Scientist: The target is the DNA-directed RNA polymerase subunit alpha C-terminal domain-containing protein from Bacteroides fragilis.

Target sequence: MTLEQADEDIPWLTVKLLSLNLLTELNLETRIKNCLRTLGIITVEDLLRYIKRGGGMRCLSGSRNFGAKSCKTLILELEKIGVMDSDGDSQLFKYIE

Starting nanobody: QVQLQESGGGLVQAGGSLRLSCAASGNTFSKLNMGWYRQAPGKERELVASILPRGITNYADSVKGRFTISRDNAKNTVYLQMNSLKPEDTAVYYCAASPAGNLAVFFGRPADVNYWGQGTQVTVSS

The two are predicted to dock like this:
Amino acid sequence: MTLEQADEDIPWLTVKLLSLNLLTELNLETRIKNCLRTLGIITVEDLLRYIKRGGGMRCLSGSRNFGAKSCKTLILELEKIGVMDSDGDSQLFKYIE
Amino acid sequence: QVQLQESGGGLVQAGGSLRLSCAASGNTFSKLNMGWYRQAPGKERELVASILPRGITNYADSVKGRFTISRDNAKNTVYLQMNSLKPEDTAVYYCAASPAGNLAVFFGRPADVNYWGQGTQVTVSS
């Protein structure tokens, strides 16, 4: 486990949220979970990095088994845990390169 | 819009307990990041406890082990159970909320919080 020391910007809490396992914390169909695994997306951090590098949440819908409905389901589940809004935006993106 | 109303404050002896409640208006409560903040006279408003919609919590070090935040999404209500109260806990306690994706409430950044209640006074006498 790697810990970042917090000064004033609370990096420990950010690491805690970014490290959440999507496959266990979200209520997703097995098909969606398998698609995420195939893309190497396990944690919140993995997902946000993938989205940022792909130019937005729509980059996921380019996969044959991951259409627009699956993107909406994923956004809804992330909203239910508090880390993303209904438009697919999050303050956590500030911490993603 | 979200409106927040606190209740349960009052005067209590040191070592005692109080339970604060915050009722939220609207049908978006299940998507709100919620928290309790407090402000003593002459001090800045500070995080006490915060909670994400599915129960991930954050506590100020000064209250860990004594205070418990919880939420009841069916009642649109967040609670703060305060045990082993000390005179240093005397303050106005504010309910706070931000929509999902805005983490200001959870991280304890009051300047970026979207919604505040009116506050409820807690006074702990020695």
């Amino acid at each position: 486990m790697t810990l970042e020391q917090a000064d004033e910007d609370i990096p420990w809490l950010t690491v805690k949220l970014l490290s959440l396992n999507l496959l266990t914390e979200l209520n997703l169909e097995t098909r969606i979970k398998n698609c995420l695994r195939t893309l190497g997306i396990i944690t919140v951090e993995d997902l946000l990095r993938y989205i940022k590098r792909g130019g937005g949440m729509r980059c996921l819908s380019g996969s044959r088994n991951f259409g627009a409905k699956s993107c909406k389901t994923l956004i809804l589940e992330l909203e239910k845990i508090g880390v993303m809004d209904s438009d697919g935006d999050s303050q956590l993106f500030k911490y993603i390169e | 819009q979200v409106q927040l109303q606190e209740s349960g404050g009052g005067l209590v002896q040191a070592g005692g307990s109080l339970r604060l409640s915050c009722a939220a208006s609207g049908n978006t409560f299940s998507k709100l990041n919620m928290g309790w903040y407090r402000q003593a006279p002459g001090k800045e408003r500070e995080l006490v406890a915060s909670i994400l919609p599915r129960g991930i919590t954050n506590y100020a070090d000064s209250v860990k082990g004594r205070f418990t935040i919880s939420r009841d999404n069916a009642k649109n209500t967040v609670y703060l159970q305060m045990n082993s109260l000390k005179p240093e806990d005397t303050a106005v306690y504010y309910c706070a909320a931000s929509p999902a994706g805005n983490l200001a409430v959870f991280f304890g950044r009051p300047a970026d919080v979207n919604y505040w209640g009116q506050g409820t006074q807690v006074t702990v006498s020695s």

Colleague: All structures and binding outcomes here are computed predictions, not measurements.

Scientist: The first trial is R54→I in the binder's CDR2, numbering sequentially along each chain. Is binding lost?

Colleague: No, it's predicted to improve. R54 forms a salt bridge with the target's E77 and rests against I81. Isoleucine gives up the bridge, keeps I81 and adds contact with the target's E25, so compact nonpolar packing may be worth more here than the charge pair. This becomes the template, the best design so far, on which the next trial is built and judged.

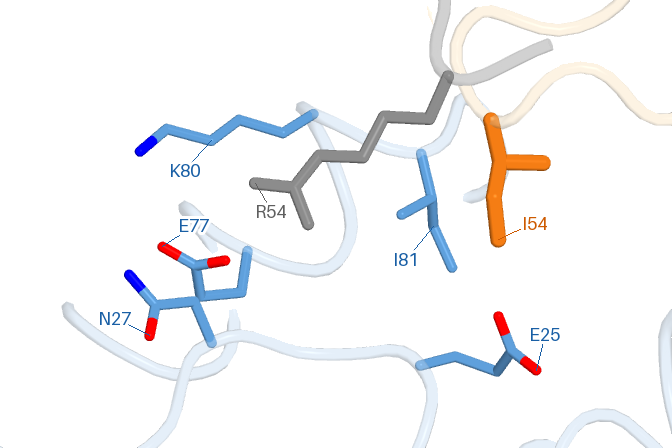
R54→I near target E25, E77 and I81, with the old side chain gray, the new one orange and target residues blue. Here and below, any dashes link polar atoms that lie close in one sampled model; only those that persist from model to model count as bonds in the text.

Scientist: Should K31→H in CDR1 with A100→P in CDR3 keep, gain or lose binding?

Colleague: It's likely to gain binding. Position 31 trades a salt bridge with the target's E79 for packing against K80. Proline sits against the target's E79 and G82 just as alanine does, and may stiffen the loop. Neither swap can take the credit alone, and both join the template.

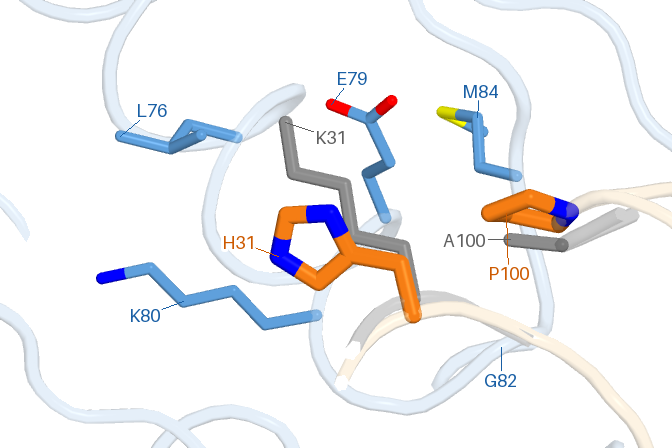
A100→P and K31→H near target E79, K80 and G82.

Scientist: What does F107→I in CDR3 do to binding?

Colleague: It weakens predicted binding. The phenylalanine lies against the target's L13 and T14, whereas isoleucine only grazes P11. The shorter, branched side chain probably can't cover the same surface. F107 stays in the template.

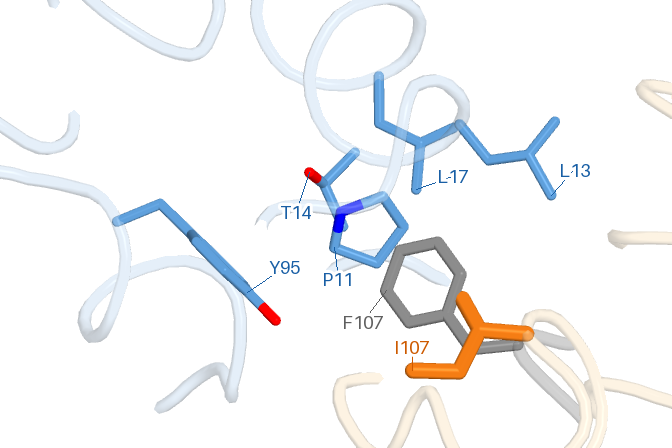
F107→I near target P11, L13 and T14.

Scientist: How would you characterise the impact of Y59→P in CDR2 and G101→V in CDR3 on the bound state?

Colleague: The modelled bound state is severely destabilised, with no reliable placement of the binder. Y59 has no lasting target contact, but G101 makes backbone-to-backbone hydrogen bonds with the target's G82 and Q91. Valine could crowd that close approach, and proline could distort the binder's own strand. Both are dropped.

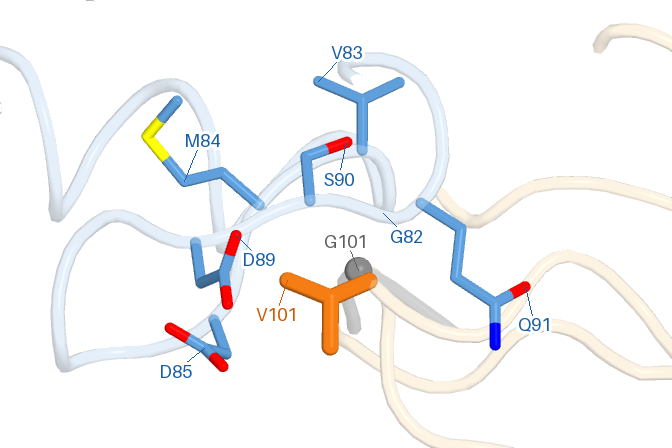
G101→V laid onto the template's pose, near target G82, V83 and Q91.

Scientist: How would L52→F in CDR2 and F106→Y in CDR3 change engagement with the target?

Colleague: They're predicted to weaken it. F52 extends beyond leucine's contact with the target's L17 to L13, G82 and V83, while Y106 keeps L13 but loses L17. Neighbouring contacts rearrange, and the binder's N102 loses its hydrogen bond to the target's Q91. The added bulk may displace useful interactions, so the template stands.

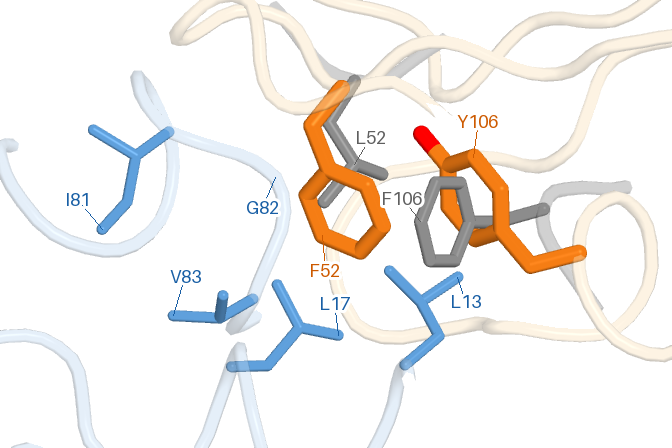
L52→F and F106→Y near target L13, L17, G82 and V83.

Scientist: Judge N102→S with R109→M, both in CDR3: does binding drop?

Colleague: Yes, it drops in the prediction. N102 hydrogen-bonds to the target's Q91, which the shorter serine scarcely reaches. R109 hydrogen-bonds to the target's Y95, and methionine holds no stable contact. Removing the positive charge near the target's K94 apparently doesn't compensate. Neither swap is kept.

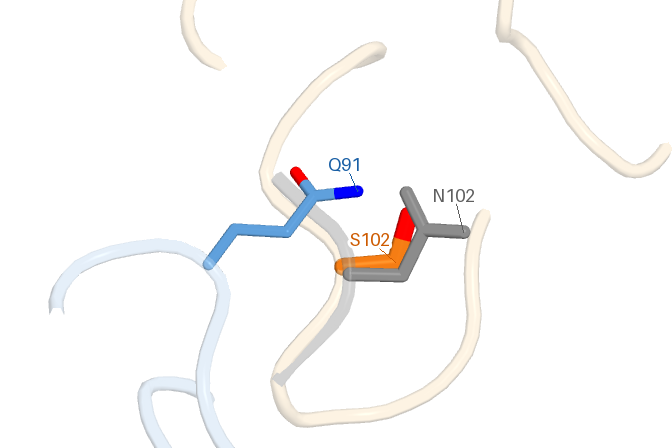
N102→S beside target Q91.

Scientist: Is binding lost with L103→F in CDR3?

Colleague: No, it's predicted to be roughly preserved. Phenylalanine retains the backbone hydrogen bond to the target's Q91 and the packing on L92, and adds L17 and V83. Meanwhile the binder's N33 stops packing against the target's G82, which may offset that. The template keeps leucine.

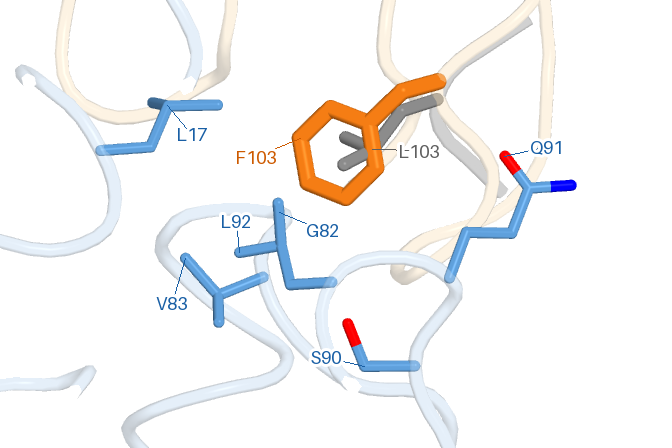
L103→F near target L17, V83, Q91 and L92.

Scientist: Is H31→R with F106→Y expected to keep, gain or lose binding?

Colleague: It's likely to lose binding. Arginine keeps the target's K80 and restores a salt bridge with E79, while tyrosine touches the target's L13 and L17 as phenylalanine does. These contacts don't explain the decline. Tyrosine's hydroxyl may suit those leucines poorly, but it isn't tested alone. The template is unchanged.

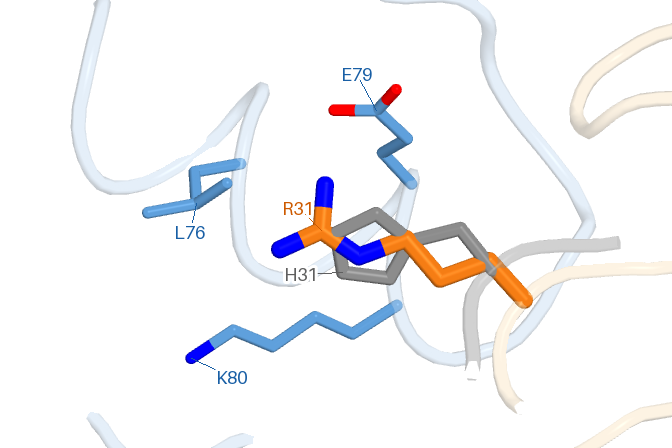
H31→R near target L76, E79 and K80.

Scientist: What do N33→D in CDR1 and G101→F do to binding?

Colleague: They weaken predicted binding drastically, leaving no trustworthy bound arrangement. N33 hydrogen-bonds to the backbone of the target's G82, and aspartate lacks its donor group. A ring at 101 could also obstruct the backbone pairing with the target's G82 and Q91. Either might be responsible, and both are discarded.

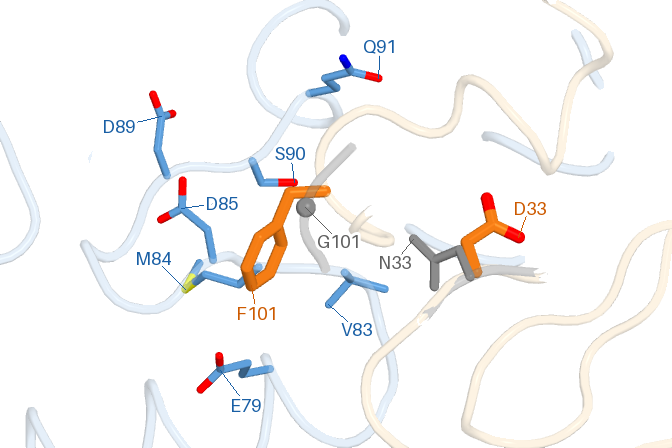
G101→F and N33→D laid onto the template's pose, near target E79, V83 and Q91.

Scientist: How do G101→I and F106→M affect the bound state?

Colleague: It's greatly destabilised in the model, again without a credible pose. Methionine replaces the ring lying on the target's L13 and L17, and isoleucine adds bulk where the backbones meet. Valine, phenylalanine and isoleucine at 101 all accompany this collapse, suggesting there's room only for glycine, though each comes with another swap. The template stays.

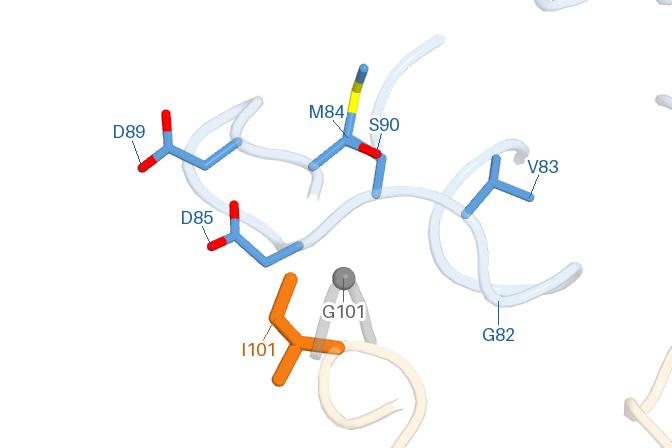
G101→I near target G82, V83 and M84.

Scientist: How would L103→F together with F107→K change engagement?

Colleague: They strengthen predicted engagement, and the pose shifts. F103 keeps its backbone hydrogen bond and now nestles among the target's L13, L17, V83, Q91 and L92. Position 107 leaves the target's L13 and T14 for a salt bridge with D7 and packing on I10, despite the like charge of nearby K94.

The binder's I56, N58 and F106 all pick up the target's W12, giving up L20, L13 and L17 respectively. Since L103→F alone is neutral, the gain probably comes from lysine or the combination. Both enter the template.

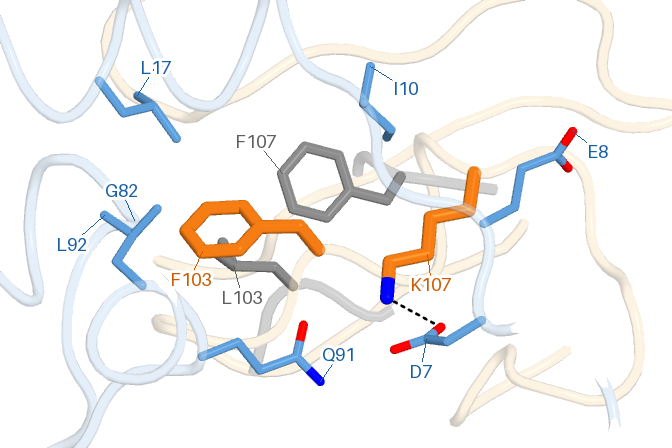
L103→F and F107→K near target D7, I10, L17, Q91 and L92.

Scientist: Judge N58→K in CDR2 with P100→D: does binding drop?

Colleague: Yes, predicted binding drops steeply, and no dependable pose emerges. N58 rests on the target's W12, and P100 on E79 and G82. Aspartate would put a negative charge near that glutamate and loosen the loop, while lysine may fit poorly against the tryptophan. Their effects can't be separated, and neither is adopted.

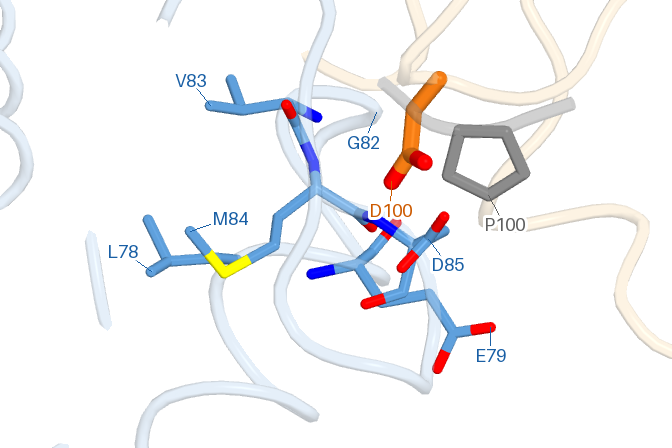
P100→D laid onto the template's pose, near target E79, G82 and D85.

Scientist: Is binding lost with F103→W?

Colleague: Yes, it's predicted to decline sharply. Tryptophan keeps the backbone hydrogen bond and most of the packing, exchanging side contact with the target's Q91 for G82. The binder's L52 also loses the target's L17. Those modest changes don't fully explain the drop, but a site that takes leucine or phenylalanine may be too tight for tryptophan. F103 stays.

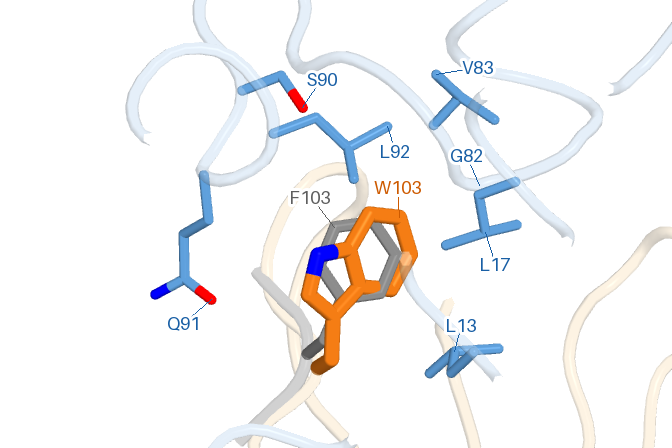
F103→W near target L13, L17, G82, V83 and L92.

Scientist: Should K107→L keep, gain or lose binding?

Colleague: It's likely to lose binding. Leucine touches the target's L13, abandoning the D7 salt bridge and I10. The binder's I56 and N58 slip off the target's W12 and return to their earlier partners, and F103 loses the target's L13. That suggests lysine helps hold the shifted pose, and the template retains it.

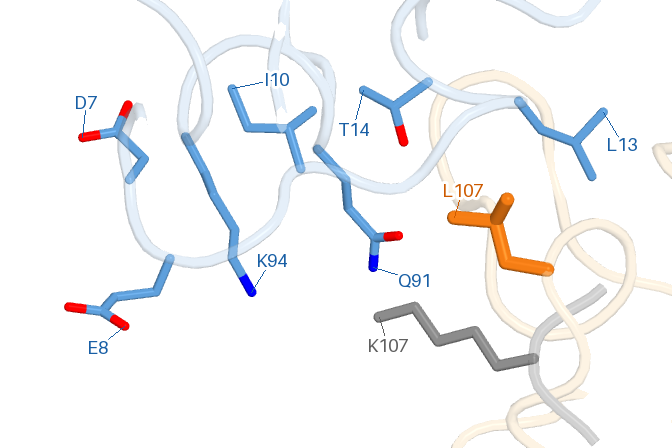
K107→L near target D7, I10, L13 and K94.

Scientist: What do P53→D and I54→M in CDR2 do to binding?

Colleague: They weaken it severely in the prediction, which finds no convincing pose. P53 sits against the target's I81 and G82, and I54 against L20, E25 and I81. Burying aspartate on that largely nonpolar patch could be costly, though the more flexible methionine may contribute too. Both are left out.

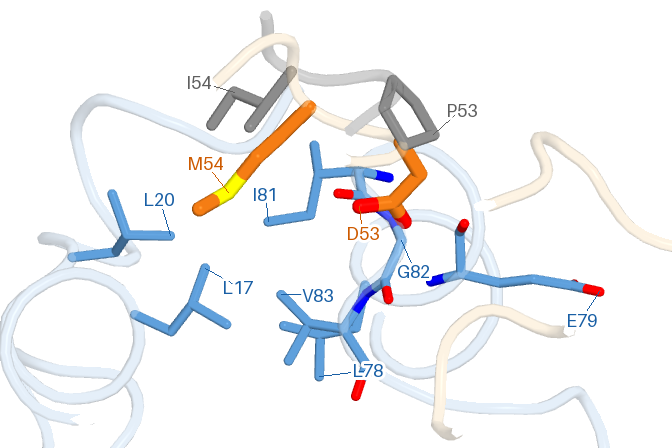
I54→M and P53→D laid onto the template's pose, near target L20, I81 and G82.

Scientist: How would you characterise the impact of N33→F on the bound state?

Colleague: It's predicted to be strongly destabilised. Phenylalanine touches the target's G82 but can't make asparagine's hydrogen bond to its backbone. The binder's I54 also loses the target's E25, and F103 loses L13 and V83, so the ring may be nudging the interface apart. N33 stays.

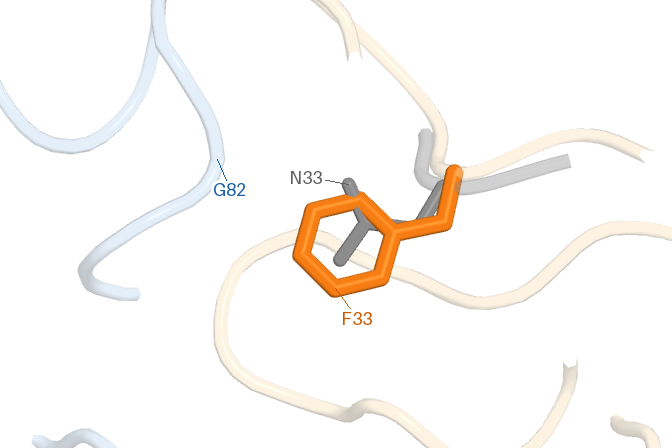
N33→F beside target G82.

Scientist: Which design is best overall?

Colleague: The template carrying K31→H, R54→I, A100→P, L103→F and F107→K. It's predicted to bind far better than the starting nanobody, with a confidently modelled interface.

Final sequence: QVQLQESGGGLVQAGGSLRLSCAASGNTFSHLNMGWYRQAPGKERELVASILPIGITNYADSVKGRFTISRDNAKNTVYLQMNSLKPEDTAVYYCAASPPGNFAVFKGRPADVNYWGQGTQVTVSS

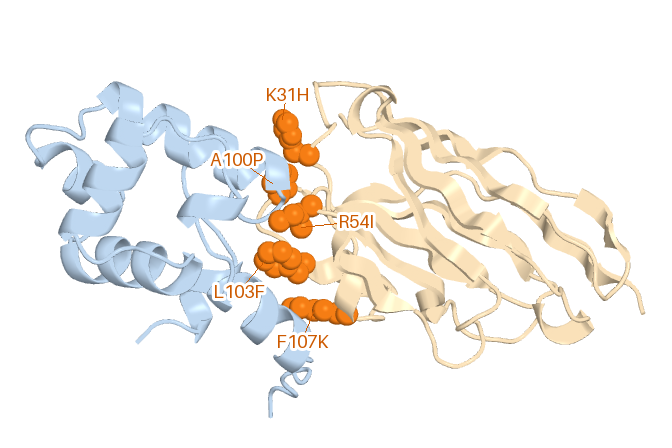
The final complex, with the target pale blue, the binder pale orange and side chains that differ from the start as orange spheres.

Scientist: What does this target want from a binder?

Colleague: The predictions favor close hydrogen bonding around the target's G82 and Q91, supplied by the binder's N33, G101, N102 and the backbone of 103. Around that, they favor fitted nonpolar side chains: P53 and I54 against the target's I81, F103 among its L13, L17, V83 and L92, and F106 on its W12 and L13. Lysine at binder position 107 suits the target's D7, while H31 and P100 are favored as a pair beside the target's K80 and E79.

They argue against aromatic bulk at binder position 33, tryptophan at 103, and leucine or isoleucine at 107. With less certainty, since these come from paired swaps, avoid a side chain at 101, aspartate at 33, 53 or 100, and tyrosine at 106. Extra contacts or another salt bridge don't by themselves guarantee better predicted binding.